Mutating a minibinder against a Leptospira STAS domain

The binder covers a mostly helical face of a STAS domain-containing protein from Leptospira. Leucines, serines and a methionine line this surface, flanked by arginines and lysines, so it offers both nonpolar packing and partners for acidic side chains.

Target sequence: MSDKILVEEKGNTIRVRFMDQILDGNAPELREILADILEKNVQEIYLDLEKVVIVSSLGISRLLSFKNKADEKKMTVKIVNIQDKLKETLKKLMLDQFFGI

Starting binder, 68 residues: SEEELEEEDKELMRELREKLRKLERNKKSRYKKYQKRQGISEEEAKKQVQELMDMLKEALRELEEQNQ

Predicted starting complex, target first:
Amino acid sequence: MSDKILVEEKGNTIRVRFMDQILDGNAPELREILADILEKNVQEIYLDLEKVVIVSSLGISRLLSFKNKADEKKMTVKIVNIQDKLKETLKKLMLDQFFGI
Amino acid sequence: SEEELEEEDKELMRELREKLRKLERNKKSRYKKYQKRQGISEEEAKKQVQELMDMLKEALRELEEQNQ
Repeated sequence: MSDKILVEEKGNTIRVRFMDQILDGNAPELREILADILEKNVQEIYLDLEKVVIVSSLGISRLLSFKNKADEKKMTVKIVNIQDKLKETLKKLMLDQFFGI
Repeated sequence: SEEELEEEDKELMRELREKLRKLERNKKSRYKKYQKRQGISEEEAKKQVQELMDMLKEALRELEEQNQ
């Protein structure tokens, strides 16, 4: 199990916990984990950003694409436990409502 | 698989390019949306739309360097 991204599947729900302060869109684990989740039979996905301070531009773009694909499969994706500074960054990009924050 | 991940990156590049094209075409509508929703001036709305476009361009640049 990767120390950078912890995935817990319980019933119809998956919680993805990002353990690094920087969510780097180039991380191979990010791409693999997101692709795997899209093939699961779940209804709700929570992206837990409690420890995340910074998300790279590619990181934001991958999460955006992931949610669009999940929406097509009728799986909901929401960000939880986001720090105030990062939340304000997403608000400036008008992505706060998109991610349910 | 590695091949599936490469195809995902190519699809992401297409998505980002299309979003940039739409933002360029619809800048004025986007400025009004930012102004209404965030209660900011037109000048600040222009800055925030440019920040979104710059973020997308940076993501594209990183993907293009990986797939050169």

The binder's first helix runs past target R31, R62, S65 and K69 and reaches target M94. Its second helix lies against target S57, L58, K92 and L93. All structures and binding effects here come from computation, not measurement. Each step mutates the baseline, the best binder so far.

Step 1. With L5E and Q48D, predicted binding comes out weaker than for the baseline. E5 trades packing on target R31 for a salt bridge, while the shorter D48 almost loses touch with target K92. Contacts around target K91 and M94 also rearrange. The lost K92 packing may outweigh the new charge pair, and the starting design stays.

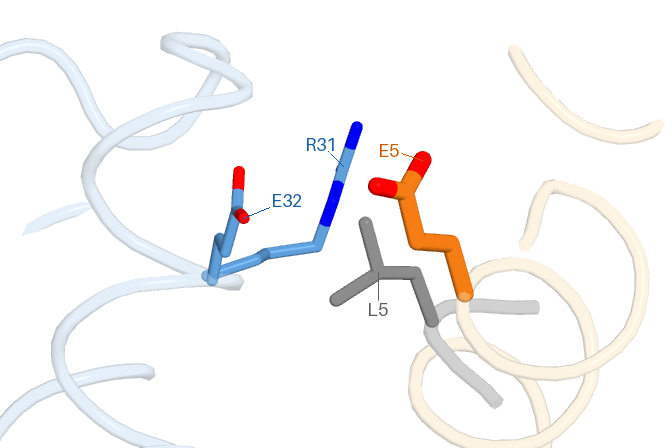
L5E near target R31 and E32, with the old side chain gray, the new one orange and target residues blue. These views use one predicted model apiece and draw its polar contacts as dashes; a bond that most other predictions lack is treated as absent in the text.

Step 2. With R37Q and A59Y introduced, computed affinity falls sharply. In the baseline, binder R37 rests on target M94 and Q97, and A59 fits against target S57 and L58. Tyrosine may be too bulky for the alanine's place, but the variant has no reliable bound structure to check this against.

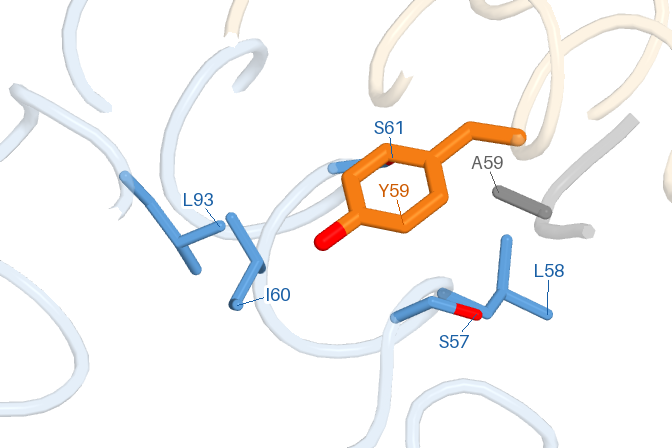
A59Y among target S57, L58, I60, S61 and L93.

Step 3. After E15T, R37F, E58L and L63I, the binder is expected to bind much more loosely. The original residues supply a hydrogen bond to target S65 and packing on target M94, Q97, S57 and L58. Threonine and isoleucine branch near the backbone and may fit these helical sites poorly, though the complex is too uncertain to reveal a cause.

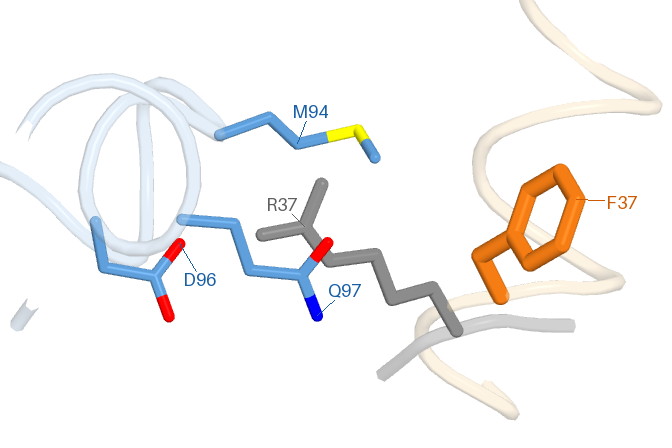
R37F beside target M94, D96 and Q97.

Step 4. With K33G and E58Y, modelled binding holds about steady. Glycine gives up the lysine's contact with target M94, and Y58 only grazes target S57, where glutamate packed. Binder Q48, V49 and L52 now reach M94, which may compensate. Neither mutation is kept.

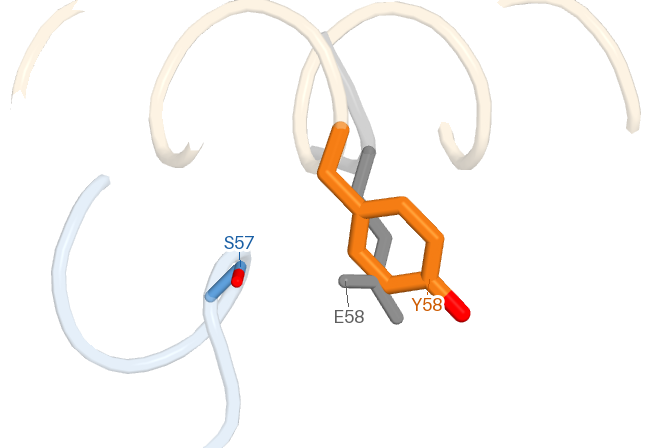
E58Y next to target S57.

Step 5. The predicted effect of L5R, E15Q, Y34F and R37E is to reduce binding. R5, Q15 and F34 preserve the contacts with target R31, S65 and M94, respectively, but E37 leaves target M94 and Q97. Binder Q38 also loses its hydrogen bond to the backbone of target K91. These losses could contribute, as could placing a positive charge beside R31.

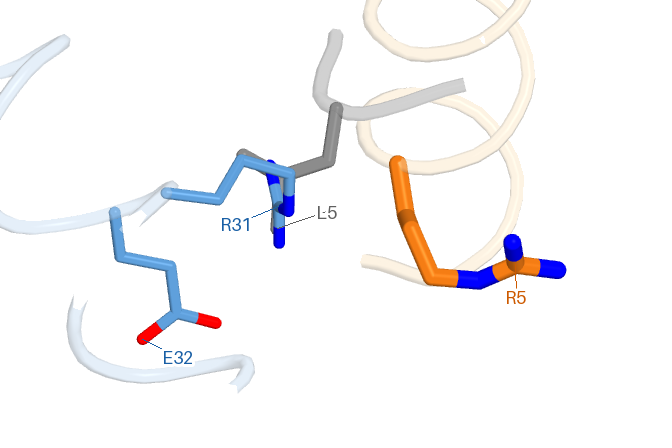
L5R near target R31 and E32.

Step 6. L52P and E58Q make the binder far inferior to the baseline in computed binding. P52 still meets target L93 and adds K92, but Q58 scarcely reaches target S57, and binder Y34 and R37 come away from target M94. Proline lacks the backbone hydrogen that a helix uses for hydrogen bonding, so a distorted second helix is a plausible cause.

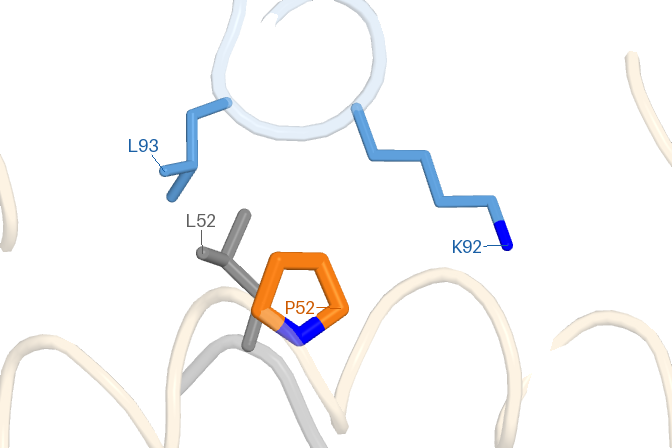
L52P by target K92 and L93, with the old binder laid onto the new pose.

Step 7. With E11T, Y34L, E58L and L63Y, predicted binding comes out about equal to the baseline, which stays. L34 and Y63 maintain packing on target M94 and L58, while L58 of the binder only brushes target S57. The salt bridge to target K69 and the hydrogen bond to target S65 disappear. New contacts, including a salt bridge from binder E2 to target R31, may offset this.

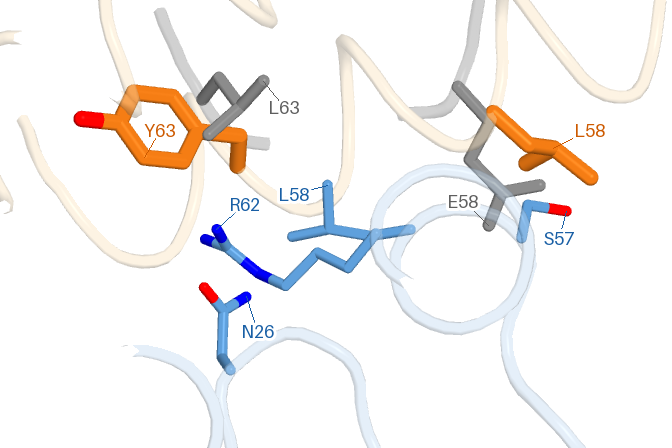
L63Y and E58L with target N26, S57, L58 and R62.

Step 8. With E2P, L5E, Q38M and I40V introduced, computed affinity is essentially unchanged, and none is kept. Binder positions 2 and 40 have no lasting target contact before or after. E5 adds a salt bridge to its packing on target R31, while M38 replaces a hydrogen bond to the backbone of target K91 with packing. These changes may be small or may cancel.

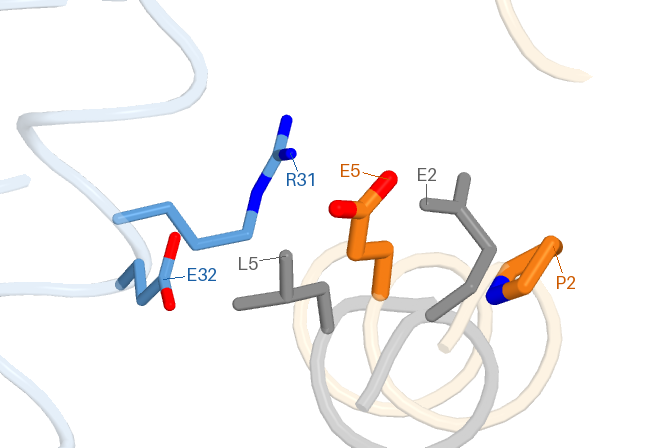
L5E and E2P, shown with target R31 and E32.

Step 9. After D9E, E11R, L12I and Q66H, the binder is predicted to hold far more loosely. The replaced residues form salt bridges with target R31, R62 and K69, pack against R62 and hydrogen-bond to target N26. R11 would put a positive charge near K69, but without a dependable pose, repulsion remains a guess.

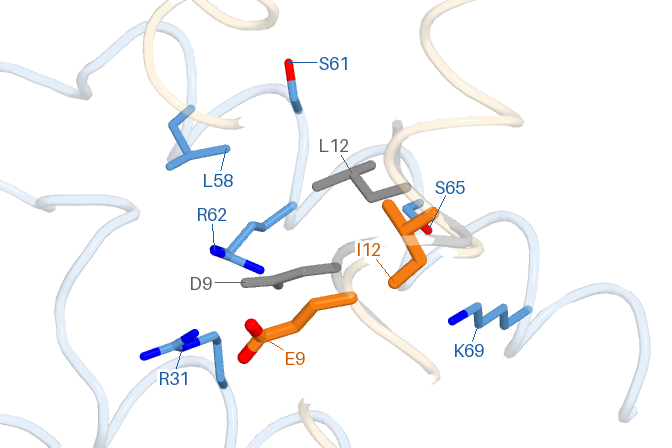
D9E and L12I near target R31, S61, R62 and S65, with the variant laid onto the earlier design's pose.

Step 10. With L5E, L12W, Y34D and E58L, modelled binding weakens greatly, and the binder's placement is uncertain. L5E and E58L have both appeared in neutral variants, so suspicion falls on the others. Tryptophan may crowd target R62 where leucine fitted, and aspartate is a poor substitute for a ring lying on nonpolar target M94.

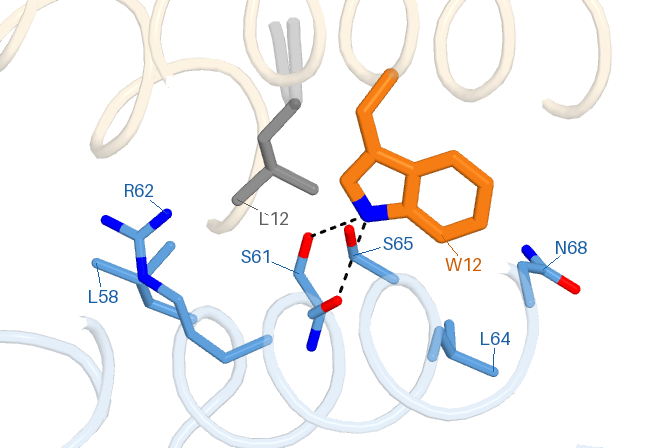
L12W among target L58, S61, R62 and S65.

Step 11. L5R and R37Y do essentially nothing to predicted binding, and the baseline stands. R5 packs against target R31 as leucine did, while Y37 lets go of target M94 and Q97. Binder Q48 and M55 gain packing on target M94 and L93. This suggests that neither R5 nor the loss of R37's contacts is enough to explain step 5.

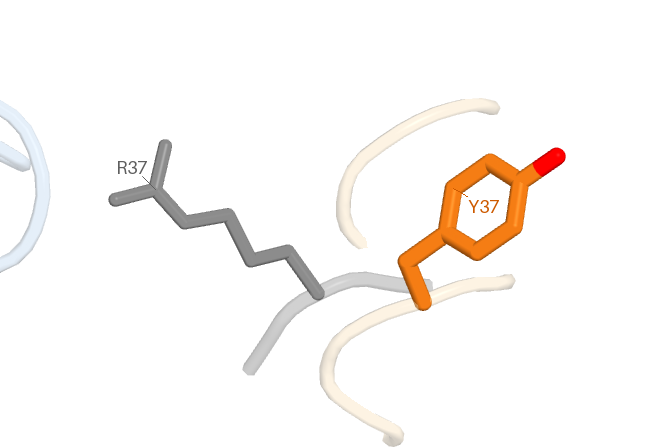
R37Y, with the old binder laid onto the new pose and no target residue close enough to draw.

Step 12. R37I and Q48D leave the binder inferior to the baseline in modelled binding. I37 retains target M94 but not Q97, and D48 again nearly loses target K92. Both variants carrying Q48D have fared worse, hinting that an opposite charge near this lysine does not replace packing against it.

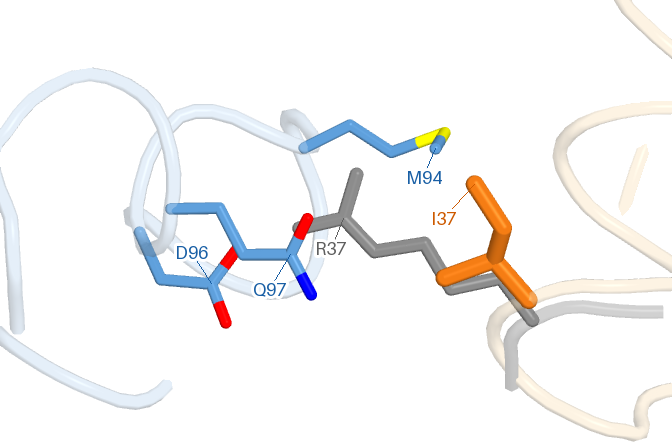
R37I beside target M94, D96 and Q97.

Step 13. With L5E and Q48N, predicted binding comes out stronger than for the baseline. E5 keeps leucine's packing on target R31 and adds a salt bridge, while N48 holds target K92 and also reaches M94. Binder R30 and V49 join it at M94 as R37 leaves, and Y34 takes over the K91 backbone hydrogen bond from Q38. Only position 48 differs from step 1, so neutral asparagine is favored over aspartate here, perhaps because it sits more comfortably beside methionine. Both mutations enter the baseline.

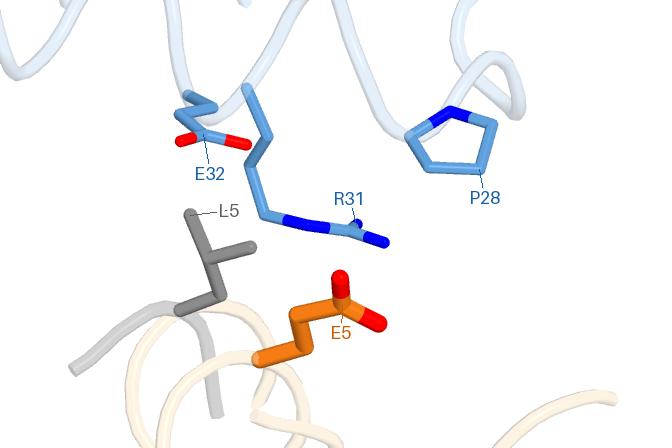
L5E with target P28, R31 and E32.

Step 14. With E5L and L12M introduced, computed affinity falls. L5 touches target R31 and E32 but cannot form the salt bridge. M12 extends from target R62 to S61 and S65, yet the broader contact brings no net gain. The missing charge pair or methionine's greater flexibility could be responsible, and both mutations are dropped.

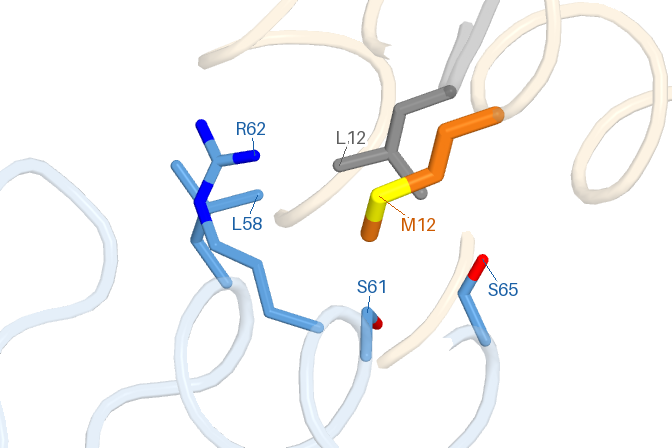
L12M among target L58, S61, R62 and S65.

Step 15. After Y34D and L56F, the binder is expected to bind far less tightly, and it adopts a different pose. D34 loses both the packing on target M94 and the hydrogen bond to the backbone of target K91. F56 lies on target L93 and M94, whereas leucine skimmed S61 and L64. As in step 10, a carboxylate facing M94 is a plausible problem.

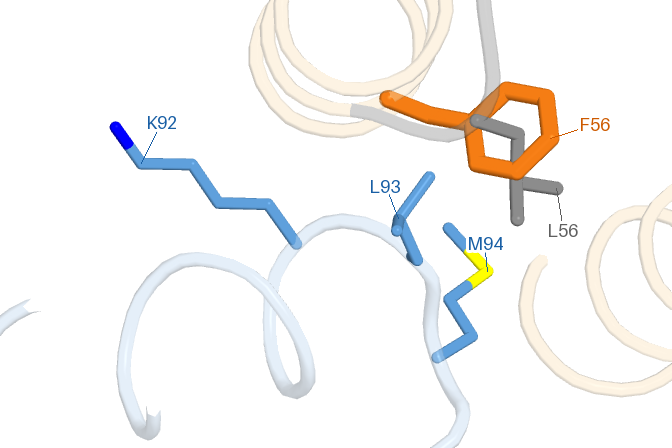
L56F by target K92, L93 and M94, with the old binder laid onto the new pose.

Step 16. With E8D, Y34A, L56F and Q66K, modelled binding improves. D8 adds a salt bridge to its position's packing on target R31, as binder E5 and D9 lose theirs. A34 still touches target M94, binder Q38 resumes the K91 backbone hydrogen bond, and binder E51 pairs with target K92. F56 now packs against target L64, which leucine hardly reached. K66 gives up a hydrogen bond to target N26 and sits near the like-charged target R62, so it may merely be tolerated. No single mutation can be credited, and all four are kept.

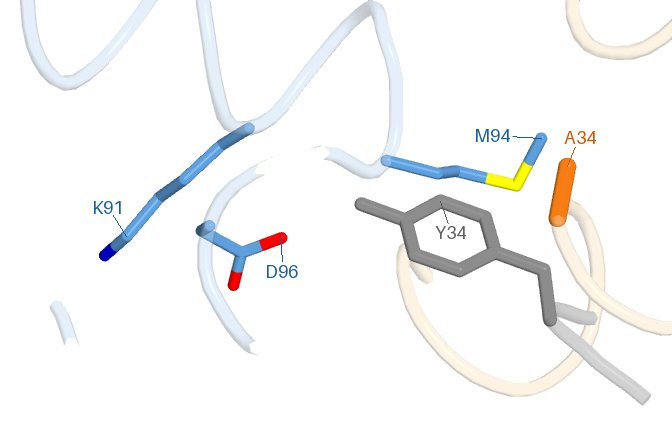
Y34A near target K91, M94 and D96.

The best design overall comes from step 16. It carries L5E, E8D, Y34A, Q48N, L56F and Q66K, and is predicted to bind far better than the start.

Final binder: SEEEEEEDDKELMRELREKLRKLERNKKSRYKKAQKRQGISEEEAKKNVQELMDMFKEALRELEEKNQ

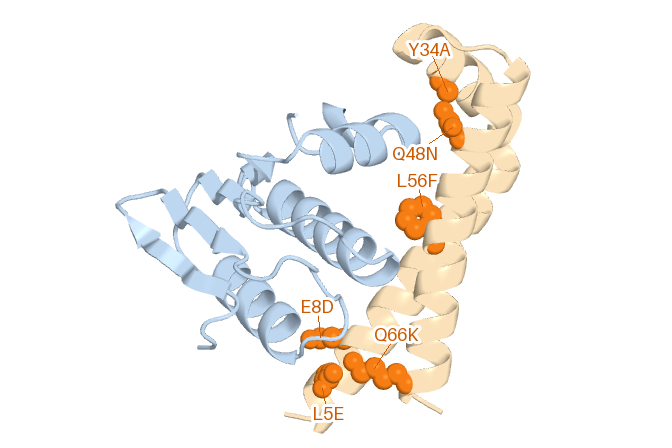
The final complex, with the target pale blue, the binder pale orange and side chains that differ from the start as orange spheres.

Against this target, the predictions favor acidic residues at binder positions 5, 8, 9 and 11, facing target R31, R62 and K69. They favor nonpolar packing from binder L12, L16, L52, M55, F56, A59 and L63 across the target helix from S57 to L64 and onto L93. Near target K91, K92 and M94, they favor an uncharged residue at binder position 34, where alanine suffices, and asparagine at 48, supported by Q38 and E51. Aspartate at 34 or 48 and proline at 52 are best avoided. Large aromatics at 12 or 59 and a positive charge at 11 also look unfavorable, although each appears only alongside other mutations.